A tryptophan lay among phenylalanines and leucines at this site on the tetracycline repressor-like C-terminal domain-containing protein of Thermogemmatispora aurantia. Every structure and binding effect described here was a computational prediction, not a measurement.

Target: MCEKLHHALESQLPAISTLQMSTLRLLLLAVFDFLALWQYHLKPADRQFVPFFEVALQQELQEVLLHWLNQAPSSVPICQETGEITAQVISWAIFGPAVQWSRGDQTITKDTMARHVLDVVIAGLSPVVTVT

Starting 80-residue minibinder: SEDEEEDRLFLQFLAYILRKRYERGRFDEKAIEIFMRFYDDYPDEELREVIEFLRRYLEEYGDNPLAEELLERLEEKVSR

Backbone model:
């Protein structure tokens, strides 16, 4: 697995107990980098497993985001149902553009795509939690 | 070297998924089926992590023929 994605999903981001703009940006970039690298190296024989891989990645992204939302400071406590739905929505908002970008010609740069996605994600999160 | 890197990247992600699903008390038989096709190209050092998770899964959750078969194959590979 790409060390950047592994680092982002497993060992550093969950250990940071608060939801931060810089942490979200690192996650977005790691997801984009991993998908681009994976698409570049994907053999024709492995394409039958792409749906499993994509579902698995989206589900792990959702779990990471849910963990962060449960750790994020808020003026109003988030109930479990709201946190789960928010994590689901945000995970797809990151994952969908990342997959489409990784499969395309990448005319829009990784940094530009990540900035746009982050802007939308932050705007969607502001009614729910404080992003620092 | 690019072929080795491609096989390692795909297999590394599968090992990661197996570990994360195990940590949540889940087991993904599809990931096992995929892993059985490709594990020969994986470095022994990295396979030991997968072996550890399979052993703990089987101890906690009992019989799973696919997990048992994968564990046997991985143990044979890392032993030579």
């Amino acid at each position: 697995m790409c060390e950047k994605l592994h680092h982002a999903l497993e060992s550093q981001l969950p250990a940071i107990s608060t939801l931060q703009m810089s942490t979200l940006r690192l996650l977005l970039l790691a997801v984009f980098d991993f998908l681009a690298l994976w698409q570049y190296h994907l053999k024709p024989a492995d394409r039958q497993f792409v749906p499993f891989f994509e579902v698995a990645l989206q589900q792990e992204l959702q779990e990471v985001l849910l963990h962060w939302l449960n750790q994020a400071p808020s003026s109003v406590p988030i109930c479990q149902e709201t946190g789960e739905i928010t994590a689901q929505v945000i995970s797809w908002a990151i994952f969908g553009p990342a997959v489409q970008w990784s499969r395309g010609d990448q005319t829009i740069t990784k940094d530009t795509m990540a900035r746009h996605v982050l802007d939308v994600v932050i705007a969607g999160l502001s009614p729910v939690v404080t992003v620092t | 070297s690019e072929d080795e890197e491609e096989d390692r990247l795909f297999l590394q992600f599968l090992a990661y998924i197996l570990r994360k699903r195990y940590e949540r008390g889940r087991f993904d038989e599809k990931a096992i089926e995929i892993f059985m096709r490709f594990y020969d190209d994986y470095p022994d050092e990295e396979l030991r992590e997968v072996i550890e998770f399979l052993r703990r899964y089987l101890e906690e959750y009992g019989d799973n023929p696919l997990a048992e078969e994968l564990l046997e194959r991985l143990e044979e590979k890392v032993s030579r």

Each variant was built on the best design so far, called the reference, and compared with it. All substitutions were in the binder, whose starting form had no reliable placement on the target.

## Variant 1: E6Q+A31L

E6 sat in the binder's first helix and A31 in its second, neither with assignable contacts. With E6Q+A31L, predicted binding stayed put. Removing a charge and enlarging a hydrophobic side chain left the placement uncertain, and neither change was kept.

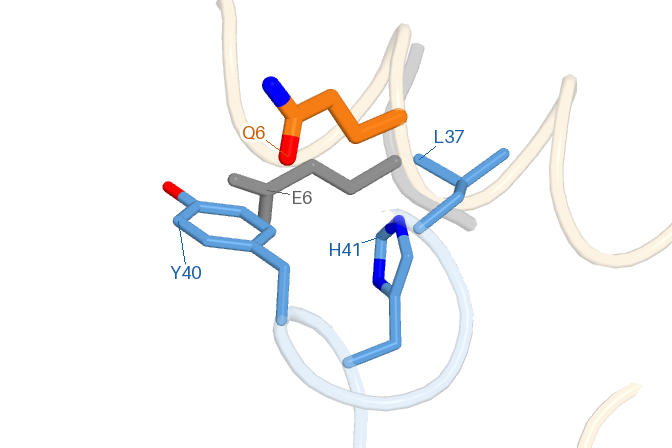
E6Q near target L37, Y40 and H41, with the old binder laid onto the new pose, the old side chain gray, the new one orange and target residues blue. These views use one predicted model apiece and draw its polar contacts as dashes; the text counts only contacts that most of the models share.

## Variant 2: E5D+E6S+F10D

These first-helix residues likewise had no known partners. The E5D+E6S+F10D variant looked like a worse binder than the reference in the prediction. It also lacked a dependable pose, so contacts could not explain the decline.

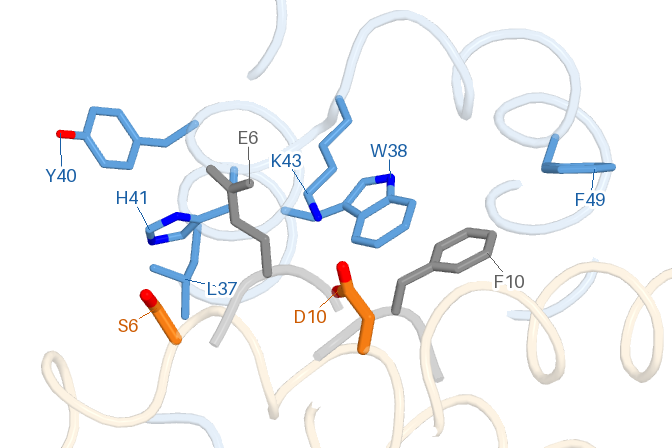
F10D and E6S near target L37, W38, H41 and F49.

## Variant 3: I34V+R37Y

I34 and R37 lay about a turn apart in the second helix, their contacts still undefined. I34V+R37Y sent predicted binding up, and this became the reference.

A credible pose emerged, with V34 against target F49, F52 and F53, and Y37 against target F49. A compact hydrophobic residue and an aromatic ring plausibly suited this phenylalanine patch, although their contributions were not separated here.

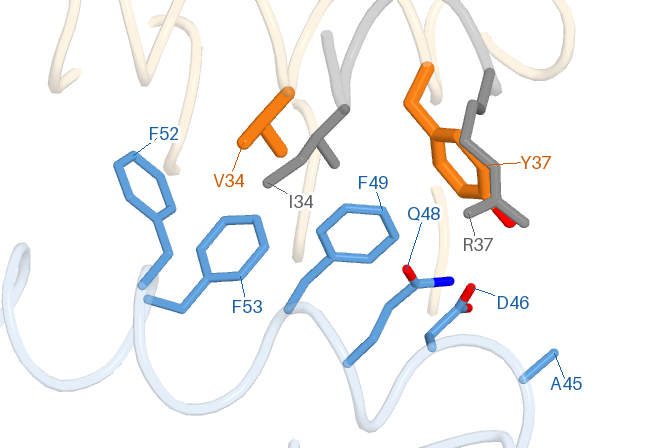
I34V and R37Y beside target F49, F52 and F53.

## Variant 4: E6A+F10A

Binder E6 touched target H41, L42 and K43, forming a salt bridge and a backbone hydrogen bond with K43, but lay near the like-charged D46. Binder F10 contacted target W38, L42, D46 and F53. With E6A+F10A, predicted binding barely moved, and the reference stood.

A6 met target W38 and H41, while A10 retained W38 and F53. Relief of charge repulsion and a new backbone hydrogen bond between binder E2 and target H41 may have offset the lost packing.

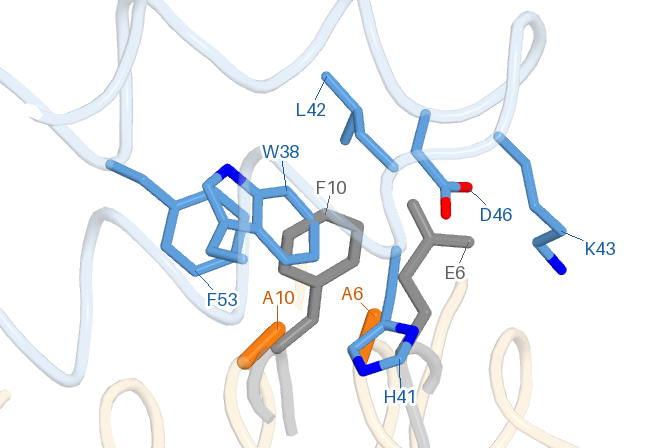
E6A and F10A near target W38, H41, K43 and F53.

## Variant 5: F10A

Here only F10 was trimmed, removing the ring that rested on target W38, L42, D46 and F53. The F10A variant was predicted to bind worse than the reference, and its pose became uncertain. Alanine's tolerability here apparently depended on its neighbors, since adding E6A had erased the penalty.

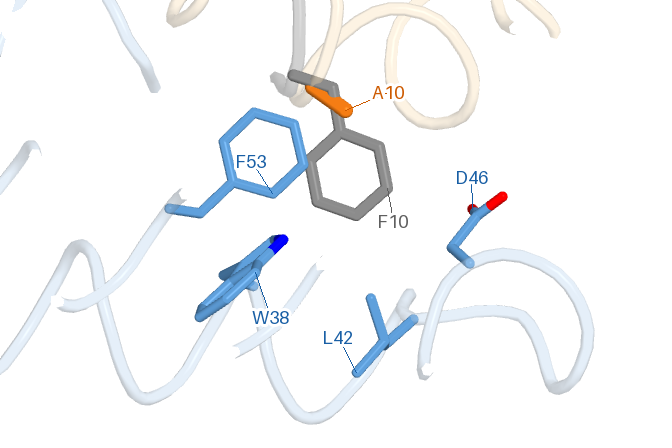
F10A near target W38, L42, D46 and F53.

## Variant 6: R24K+K30W

Binder R24, in the first helix, formed a salt bridge with target E60 and touched E63. K30, in the second, leaned on target F52. R24K+K30W brought predicted binding far down. No trustworthy pose remained, and either substitution could have been responsible.

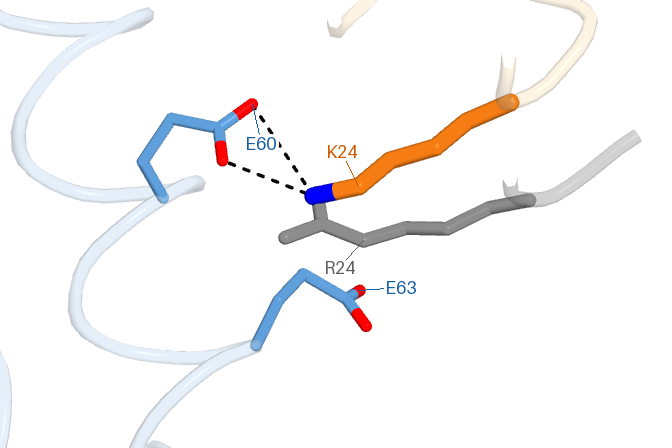
R24K near target E60 and E63.

## Variant 7: F10L+A31F

Binder F10 lay against target W38, L42, D46 and F53, and A31 against target F52. With F10L+A31F, predicted binding fell. The placement became unreliable. Leucine may have fitted poorly, or phenylalanine may have crowded target F52, but the pair could not distinguish these possibilities.

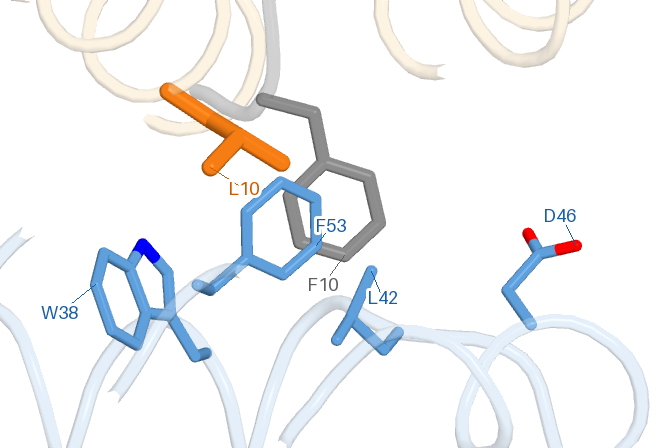
F10L near target W38, L42, D46 and F53.

## Variant 8: Q12L

Binder Q12, in the first helix, touched only target C2. The Q12L variant was modelled as a worse binder than the reference and lost its defined pose. That modest contact did not explain the result, though a polar side chain may have been preferable here.

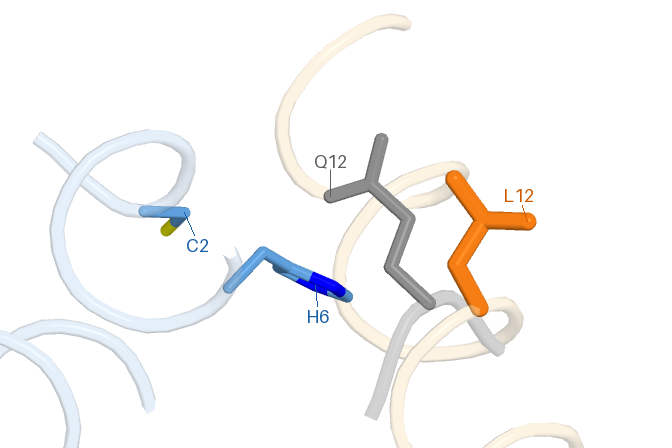
Q12L near target C2 and H6.

## Variant 9: Y16K

Midway along the first helix, binder Y16 nestled against target H6, L9, E10 and E60 and hydrogen-bonded to the backbone of target L9. Y16K drove predicted binding sharply down, leaving no dependable pose. Despite the nearby glutamates, a positive charge seemingly could not replace tyrosine's broad ring and hydroxyl.

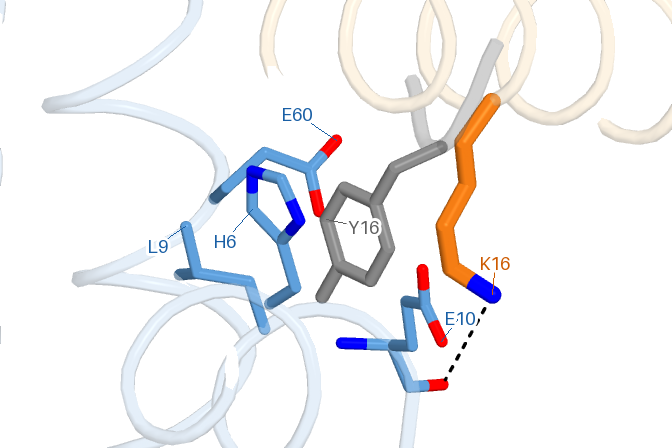
Y16K near target H6, L9, E10 and E60.

## Variant 10: L9E

Binder L9, in the first helix, contacted target M1, C2, F34, L37 and W38. With L9E, predicted binding rose, and the substitution was carried forward.

E9 touched target C2 and hydrogen-bonded to its backbone, while binder E6 let go of target L42 and K43. Backbone NH groups at the start of a helix often welcome a carboxylate, which may explain why this polar contact outweighed the lost hydrophobic packing.

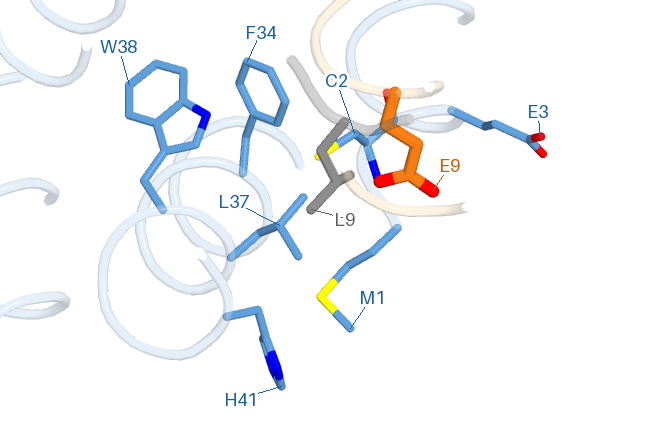
L9E near target M1, C2, F34, L37 and W38.

## Variant 11: R24K

Binder R24, still paired with target E60 and touching E63, was now changed alone. The R24K variant looked far worse than the reference in the prediction and had no reliable placement. Since lysine preserved the charge, arginine's reach and multiple hydrogen-bond donors probably mattered. This substitution could also have sufficed for the decline in variant 6.

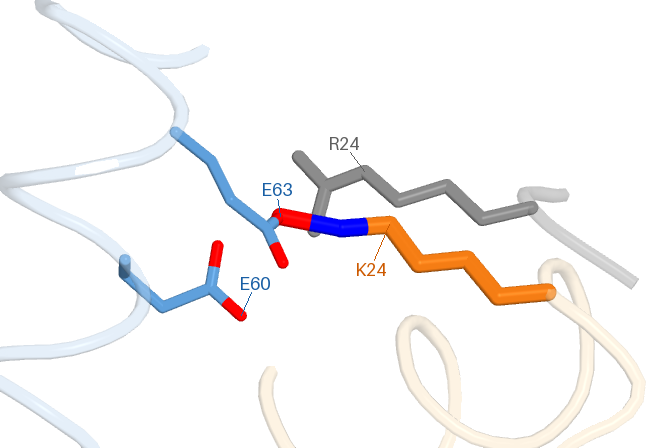
R24K beside target E60 and E63.

## Variant 12: D3E+V34I+E59K

Binder D3, at the start of the first helix, touched target K43, and V34 sat against target F49 and F52. E59, in the third helix, had no lasting target contact. D3E+V34I+E59K took predicted binding far down, and the pose became uncertain. Isoleucine's extra carbon may have crowded the phenylalanines, but none of the three changes was isolated here.

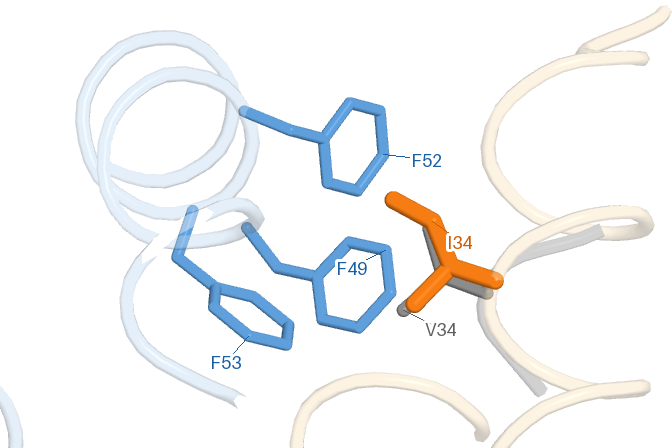
V34I near target F49, F52 and F53.

## Variant 13: E6A+D7Y+F10A

Binder E6 now touched target L37 and hydrogen-bonded to H41. Neighboring D7 formed a salt bridge with target K43 but sat near the acidic D46, and F10 contacted target L37, W38, L42 and F53. With E6A+D7Y+F10A, predicted binding rose greatly, giving a new reference.

A6 lay against target L37 and H41, Y7 against D46, and A10 against F53. Binder E2 gained a hydrogen bond to target H41 and E9 reached target F34, while binder L14 lost target F53. Smaller side chains may have let the helix reseat, with tyrosine relieving repulsion from target D46. D7Y could not take sole credit, because the earlier, neutral alanine pair had also lacked L9E.

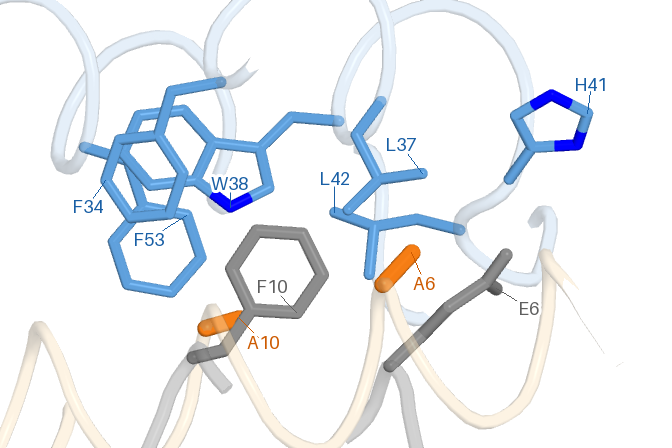
F10A and E6A near target L37, W38, H41 and F53.

## Variant 14: D3E

In this reference, binder D3 touched and hydrogen-bonded to target H41. The D3E variant was predicted to bind neither better nor worse and was not kept. The longer side chain formed a salt bridge with target K43 instead, apparently exchanging one polar contact for another of similar worth.

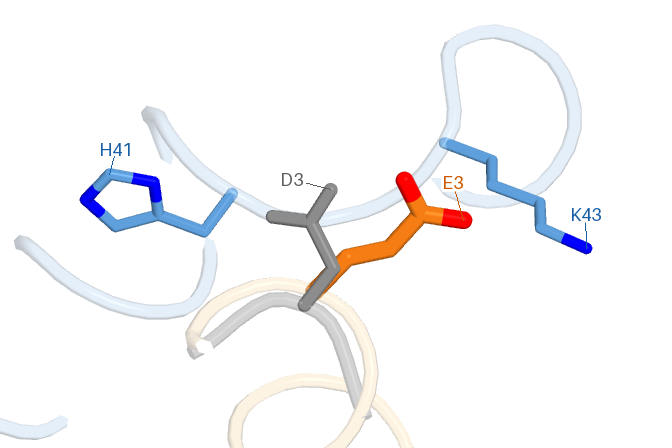
D3E near target H41 and K43.

## Variant 15: Y37R+D41E

Binder Y37 rested on target F49, while D41, farther along the second helix, had no persistent partner. Y37R+D41E moved predicted binding down.

R37 still touched target F49 and added a salt bridge with D46, whereas E41 remained unengaged. Elsewhere, binder Y7 gained contacts, but Y16 lost its hydrogen bond to target E60 and R26 its salt bridge with target E63. These losses may have outweighed the gains.

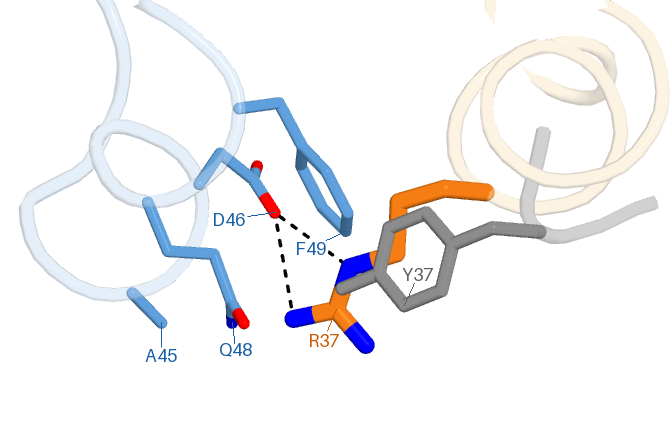
Y37R near target D46 and F49.

## Variant 16: Y37R

This time only Y37, the ring against target F49, was replaced. With Y37R, predicted binding dropped.

Arginine again paired with target D46, but binder Y16 again lost its hydrogen bond to target E60, and F13 left target F53. Tyrosine probably seated the binder better than the extra salt bridge did, suggesting that R37Y had contributed in variant 3.

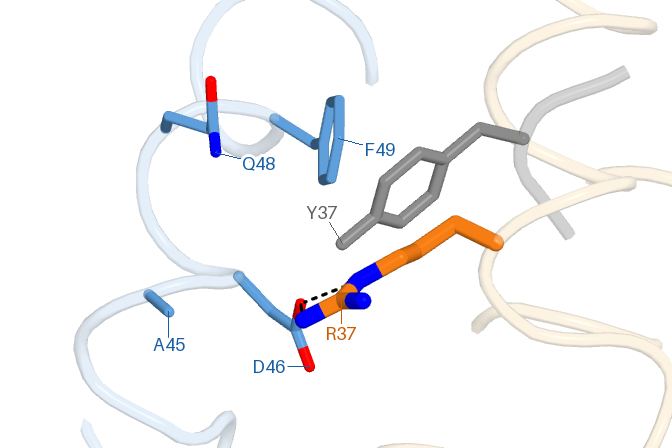
Y37R beside target D46 and F49.

## The resulting design

Variant 13 was the best overall, carrying E6A+D7Y+L9E+F10A+I34V+R37Y. It had a confidently modelled interface and was predicted to bind far better than the start.

Its sequence: SEDEEAYREALQFLAYILRKRYERGRFDEKAIEVFMYFYDDYPDEELREVIEFLRRYLEEYGDNPLAEELLERLEEKVSR

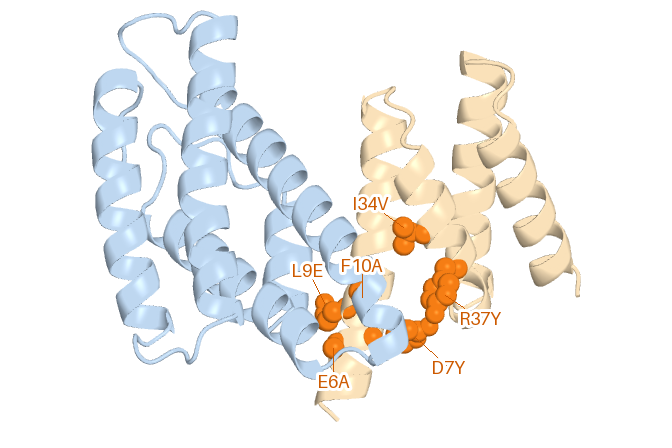
The whole final complex, with the target pale blue, the binder pale orange and side chains that differ from the start as orange spheres.

The predictions favored a hydrophobic center with polar edges. Binder F13, never substituted, lay against target F34, W38, F53, A56 and L57. Compact V34 and aromatic Y37 and F38 covered the target's F49, F52 and F53 patch. Binder position 16 favored tyrosine against target H6, L9, E10 and E60, and position 24 favored arginine at target E60 and E63, with binder R19, R21 and R26 adding salt bridges to the target's glutamates.

Near the binder's N-terminus, the models preferred glutamate at 9 beside target C2, and alanines at 6 and 10 together with tyrosine at 7. Either acidic residue served at 3. They disfavored lysine at 16 or 24, leucine at 12, arginine at 37, and trimming F10 without changing its neighbors.